The target was UPF0235 protein COU98_01365, from Bacteria candidate phyla.

Target sequence: MRIFVTAKPDAKQEKIERIDENHFIVWVKEPPIKGKANQAIIKALADFFNLPKSAIQIISGFTSKQKTVEIKCFKMENK

Starting nanobody, numbered sequentially along the chain: QVQLVESGGGLVQAGDSLRLSCAASGRYSSVAAMGWFRQAPGKERERVASILLHEGPADYADSVKGRFTISRDNAKRTLYLQMNTLKPEDTAVYYCAALTYSNAIYWGQGTQVTVSS

Predicted complex (target, then binder):
Amino acid sequence: MRIFVTAKPDAKQEKIERIDENHFIVWVKEPPIKGKANQAIIKALADFFNLPKSAIQIISGFTSKQKTVEIKCFKMENK
Amino acid sequence: QVQLVESGGGLVQAGDSLRLSCAASGRYSSVAAMGWFRQAPGKERERVASILLHEGPADYADSVKGRFTISRDNAKRTLYLQMNTLKPEDTAVYYCAALTYSNAIYWGQGTQVTVSS
Repeated sequence: MRIFVTAKPDAKQEKIERIDENHFIVWVKEPPIKGKANQAIIKALADFFNLPKSAIQIISGFTSKQKTVEIKCFKMENK
Repeated sequence: QVQLVESGGGLVQAGDSLRLSCAASGRYSSVAAMGWFRQAPGKERERVASILLHEGPADYADSVKGRFTISRDNAKRTLYLQMNTLKPEDTAVYYCAALTYSNAIYWGQGTQVTVSS
């Protein structure tokens, strides 16, 4: 399934806020440099949904604050 | 282990509604996500709808968006699929599935839904 993420890097505190059924704002302390913010976003989403990090994949917007994230559950090819 | 038992299938007319239920038992606390899948004769099994049990979104196949609604009652350990405006193309065996935190998948035996014109 796919969700939309508005990333807020360099935050004072980590936070996740759901603003709509499939849209989340994610604050992370890490800077948007060398993928640090992206890895923190993946970890924060995994913790929020109570899933392993391997189930969370950024699929677009790698260098953008507006990201599309795939949550890899119920993949038929992987059963 | 998680055991799943579907109910609520049957024969209906096009335009009718049905509600499917899936009762879960066993290690329900290990379940991270649940979903409904369907398989029509001669076709591959396809995902209809899924939901993350911990504050996650629901997700739907395009062919059922706006007509089907997935929901759950964690106290009763039951997953529901409300199917409105049924079409002959919705004719299939419907399966409940549970995905655990260890990435294991458990399936029900299925319930037949037949939609006549």

Binding was never measured, and every structure and outcome described here is a computed prediction.

The first step was p.Pro57Arg, in the nanobody's CDR2, where the proline rested against Met1 and Ile3 of the target. Predicted binding was much weaker than for the starting design, which remained the reference. The variant could not be placed on the target with confidence, perhaps because a charged group was poorly suited to those two nonpolar strand residues.

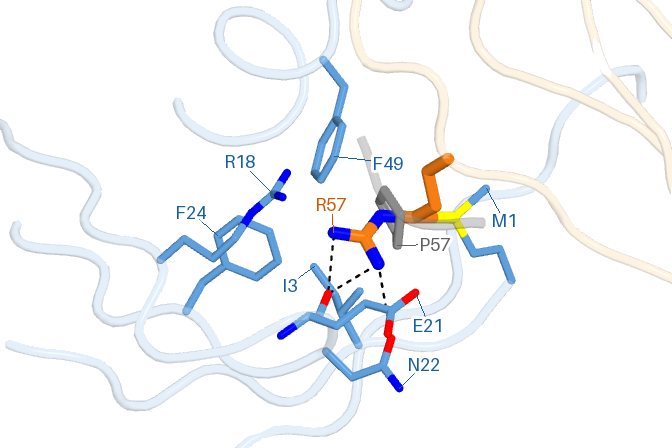
The site of p.Pro57Arg, with the old side chain in gray, the new one in orange and target residues, including Met1, Ile3 and Phe49, in blue. In every panel, a dashed line is a polar contact in that particular model; only those that persist from model to model count as bonds in the text.

Next, p.Pro57Ala exchanged the same ring, with its contacts to target Met1 and Ile3, for a methyl group. This was computed to be strongly unfavorable, and no reliable complex emerged. Alanine may have offered too little hydrophobic surface to cover the patch.

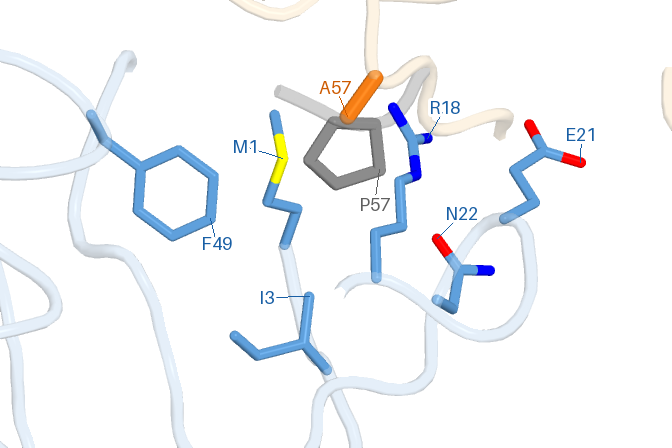
The p.Pro57Ala variant laid onto the reference pose, near target Met1, Ile3 and Phe49.

The mutation p.Glu55Arg reversed the charge of a CDR2 residue that lay against Phe48, in a helix of the target. Predicted affinity was higher, and this variant became the reference. Arg55 touched the same phenylalanine, so the contacts alone did not explain the gain, although an aromatic face generally suits a cation better than a carboxylate.

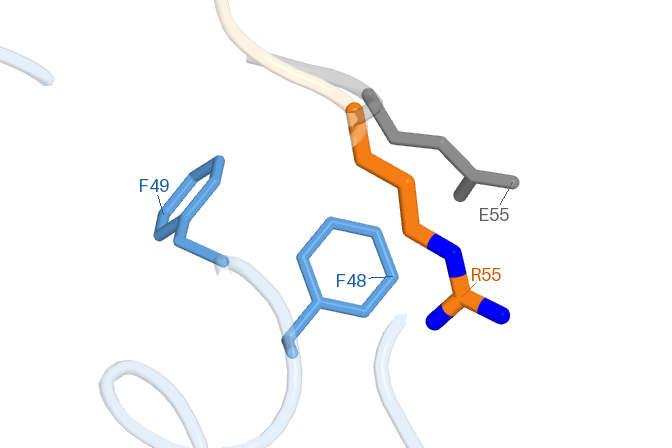
A close-up of p.Glu55Arg with target Phe48 and Phe49.

With p.Arg55Lys, the new arginine beside target Phe48 gave way to the other long, basic residue. The exchange was predicted to be harmless but brought no gain, so arginine was kept. Lys55 still met Phe48, and its backbone formed a hydrogen bond to target Arg18. In this setting, either cation apparently served.

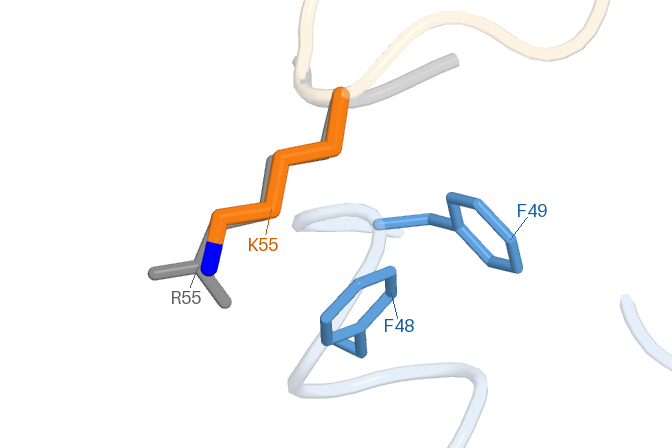
Target Phe48 and Phe49 beside p.Arg55Lys.

The following step, p.Arg55Phe, put an aromatic ring in place of the arginine that leaned on target Phe48. Predicted affinity was far lower, and the complex had no trustworthy arrangement. Aromatic rings often pair well, but this position seemed to prefer a flexible, positively charged side chain.

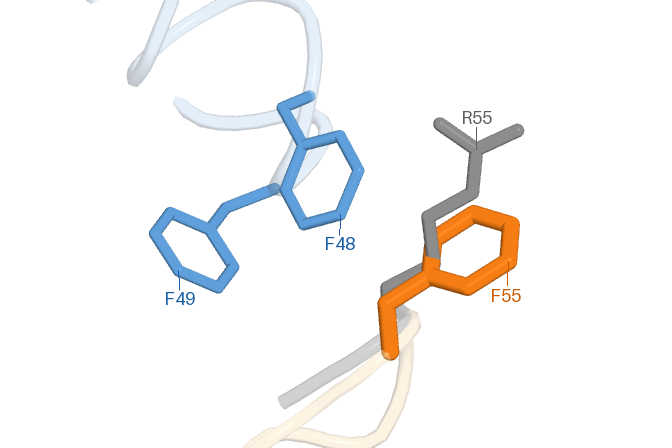
The p.Arg55Phe mutation, drawn with target Phe48 and Phe49.

In CDR1, p.Gly35Tyr added a large side chain where glycine only grazed Phe74, a loop residue of the target. It was predicted to be very harmful. No dependable binding mode was found, possibly because tyrosine took up room that Phe74 needed against the nanobody.

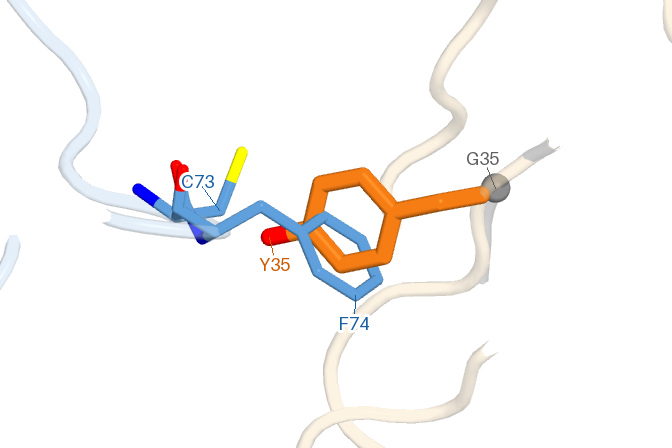
The p.Gly35Tyr variant superimposed on the reference pose, with target Cys73 and Phe74.

The CDR3 mutation p.Ile105Val shortened a residue in marginal contact with target Phe74 and Met76. Predicted binding was essentially unchanged, and the reference stood. Valine made no consistent contact with the target, suggesting that the extra carbon of isoleucine had contributed little at this stage.

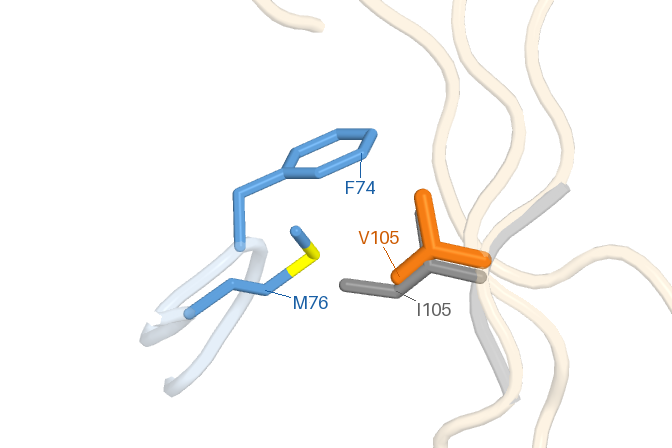
A view of p.Ile105Val with target Phe74 and Met76.

Back in CDR2, p.Arg55Gly removed the side chain that lay on target Phe48. The change was computed to be unfavorable. Gly55 made a backbone hydrogen bond to target Arg18 but no longer reached Phe48. Elsewhere, nanobody Leu52 parted from target Leu51, Pro57 from target Phe49, and Tyr101 lost its hydrogen bond to target Asn50. New contacts from nanobody Ala32 and Ile105 to target Leu51 and Phe74, respectively, did not compensate. A looser loop may have let the whole interface shift.

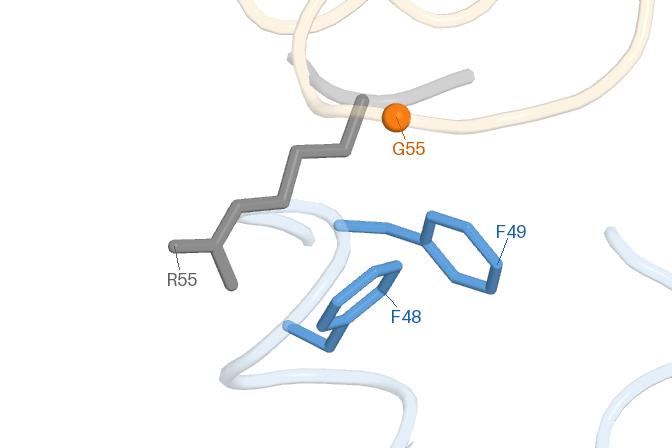
The site of p.Arg55Gly, alongside target Phe48 and Phe49.

One residue along, p.Gly56Val introduced a branched side chain where glycine just brushed target Arg18 and Phe49. Predicted binding was far weaker, with no convincing placement of the nanobody. Glycine permits backbone angles that valine cannot easily adopt, and the CDR2 turn may have depended on them.

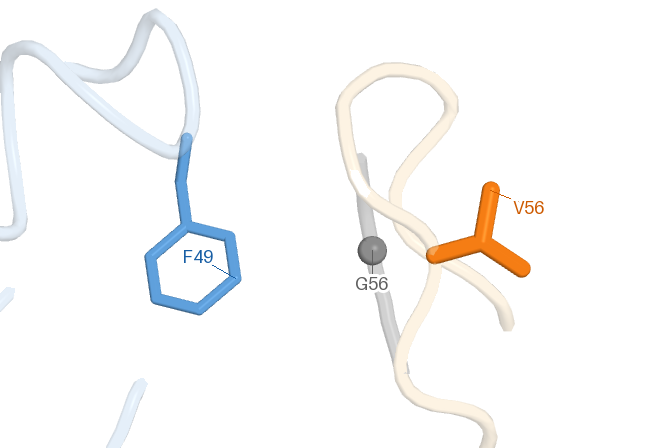
A close-up of p.Gly56Val with target Phe49.

Then came p.Leu52Pro, at a CDR2 leucine nestled among target Met1, Phe49, Leu51 and Ile71. This was computed to be highly unfavorable and left the binding geometry uncertain. Proline probably both vacated the hydrophobic cluster and, lacking an amide hydrogen, disturbed the backbone leading into the loop.

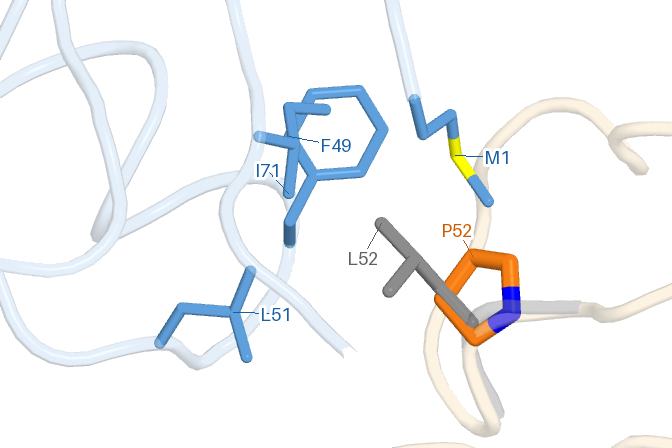
The p.Leu52Pro variant overlaid on the reference pose, among target Met1, Phe49, Leu51 and Ile71.

The mutation p.His54Ser replaced a CDR2 imidazole that sat against target Phe49 and Asn50. Predicted affinity was lower. The modelled complex was too uncertain to assign new contacts, but serine was plausibly too short to span the two residues as the ring had done.

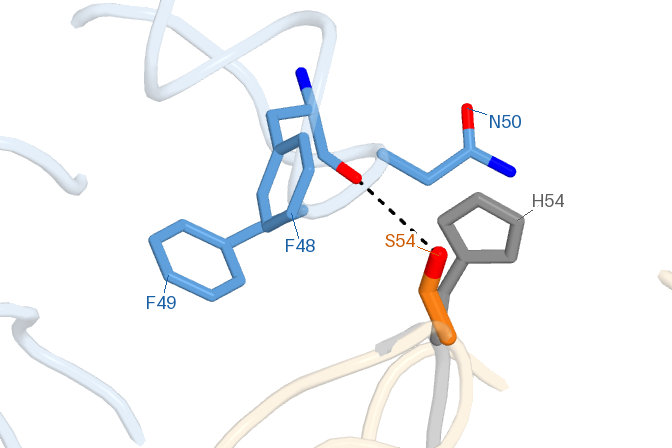
Target Phe48, Phe49 and Asn50 around p.His54Ser.

In the reference, nanobody Pro57 touched target Met1 and Phe49, and p.Pro57Leu gave that position a longer aliphatic side chain. Predicted binding was much stronger, and the mutation joined Arg55 in a new reference. Leu57 reached target Met1, Ile3, Phe24 and Phe49. Nanobody Arg55 also gained contact with Phe49 and a hydrogen bond to the backbone of target Phe48, while Ala33 in CDR1 eased away from target Phe74. Leucine likely filled a nonpolar patch for which alanine was too small and arginine too polar.

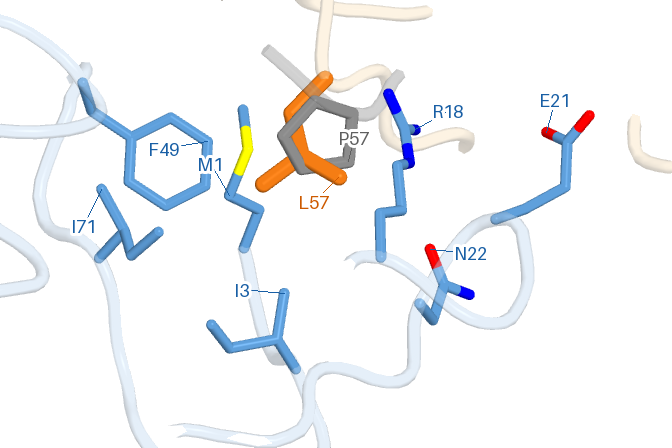
The p.Pro57Leu mutation amid target residues including Met1, Ile3, Phe49 and Ile71.

The next mutation, p.Arg55Asn, placed a short, neutral amide where arginine now lay across target Phe48 and Phe49 and bonded to the Phe48 backbone. It was predicted to be severely harmful, and no well-defined complex resulted. Asparagine can donate hydrogen bonds, but presumably lacked the reach and charge for this site.

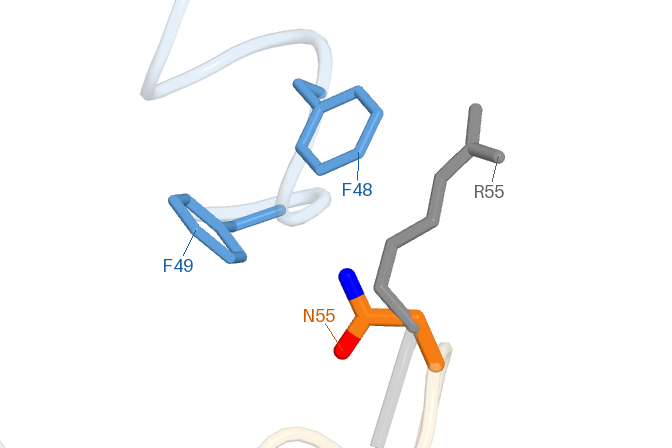
A view of p.Arg55Asn with target Phe48 and Phe49.

The substitution p.Arg55Lys was then repeated with Leu57 present, altering the same arginine with its aromatic contacts and its bond to the target backbone. This time predicted binding was weaker, and arginine stayed. Lysine retained contact with target Phe48 and Phe49 but not the hydrogen bond, and nanobody Tyr101 lost touch with target Leu51. The two cations apparently stopped being interchangeable once arginine had a specific bond to make.

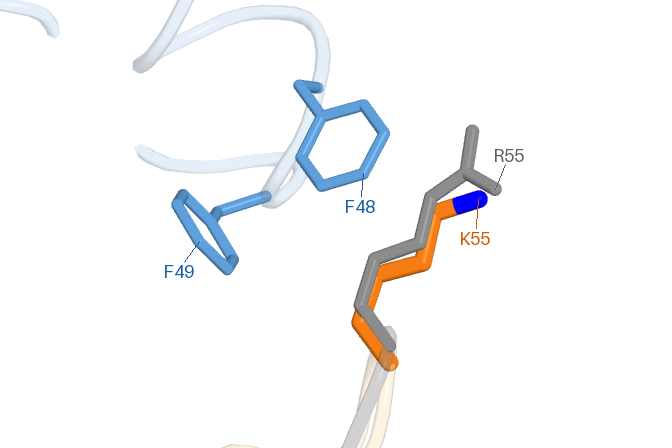
The site of p.Arg55Lys, with target Phe48 and Phe49.

In CDR3, p.Leu99Glu put an acid in place of a leucine that contacted target Cys73 and Phe74. The mutation was predicted to be helpful and was carried into the reference. Glu99 kept both contacts and added a hydrogen bond to the Phe74 backbone, while framework residues Phe37 and Trp107 came against target Glu77. Its methylenes probably preserved the packing while its carboxylate secured the target loop through a main-chain amide.

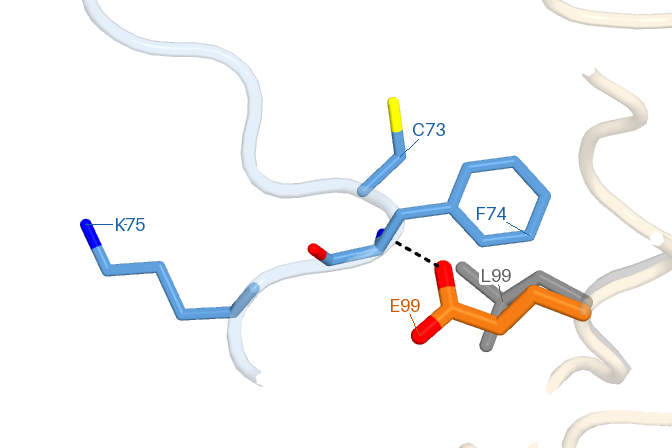
A close-up of p.Leu99Glu with target Cys73, Phe74 and Lys75.

The CDR1 mutation p.Ala33Ile enlarged a residue that scarcely reached target Cys73 and Phe74. Predicted affinity was about the same, so alanine was retained. Ile33 made fuller contact with both, but nanobody Leu57 lost target Ile3 and Glu99 lost target Cys73. Packing gained in one place seemed to be paid for elsewhere.

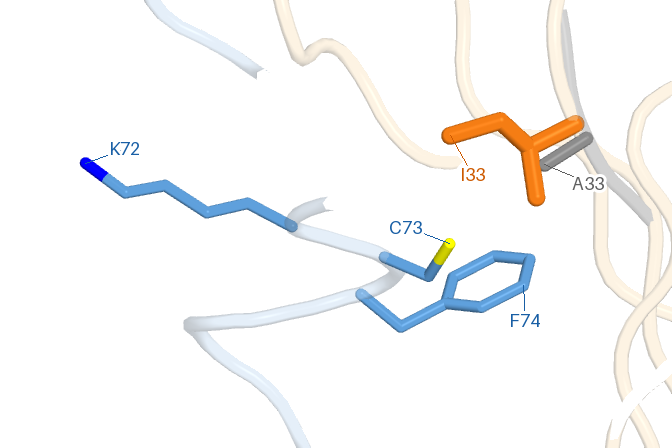
Target Lys72, Cys73 and Phe74 beside p.Ala33Ile.

The best design overall combined p.Glu55Arg, p.Pro57Leu and p.Leu99Glu. Its predicted binding was much stronger than that of the starting nanobody, and its interface was modelled with confidence.

Final sequence: QVQLVESGGGLVQAGDSLRLSCAASGRYSSVAAMGWFRQAPGKERERVASILLHRGLADYADSVKGRFTISRDNAKRTLYLQMNTLKPEDTAVYYCAAETYSNAIYWGQGTQVTVSS

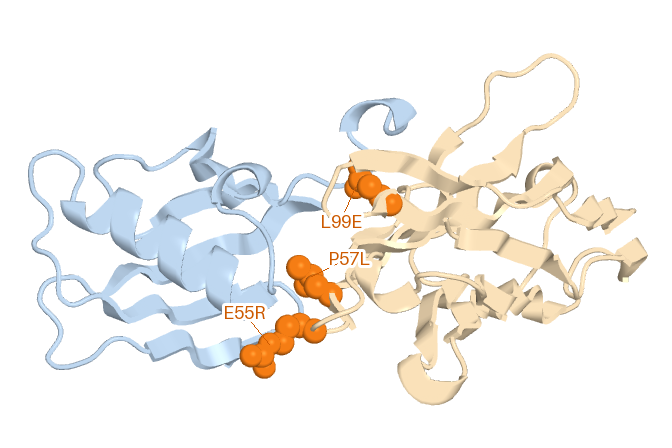
The whole final complex, with the target in pale blue, the nanobody in pale orange and the side chains that differ from the start as orange spheres.

Taken together, the predictions favored a binder that held two neighboring parts of the target. On the hydrophobic surface around target Met1, Ile3, Phe49 and Ile71, they favored leucines at CDR2 positions 52 and 57. These were flanked by His54, against target Phe49 and Asn50, and by a long cation at position 55, preferably arginine bonded to the backbone of target Phe48. Tyr101 in CDR3 added hydrogen bonds to target Asn50.

Around target Phe74, the preferred design offered a cradle of nanobody Phe37, Ser50, Ala97 and Ile105, with a glutamate at position 99 that could both pack and accept a backbone hydrogen bond. Nearby, framework Arg45 formed a salt bridge with target Glu77 and Arg47 a hydrogen bond with target Asn78, though neither arginine was varied. Modest aliphatic changes at nanobody positions 33 and 105 made little difference. The predictions argued against bulky replacements for Gly35 and Gly56, proline at 52, serine at 54, neutral or acidic residues at 55, and a very small or positively charged side chain at 57.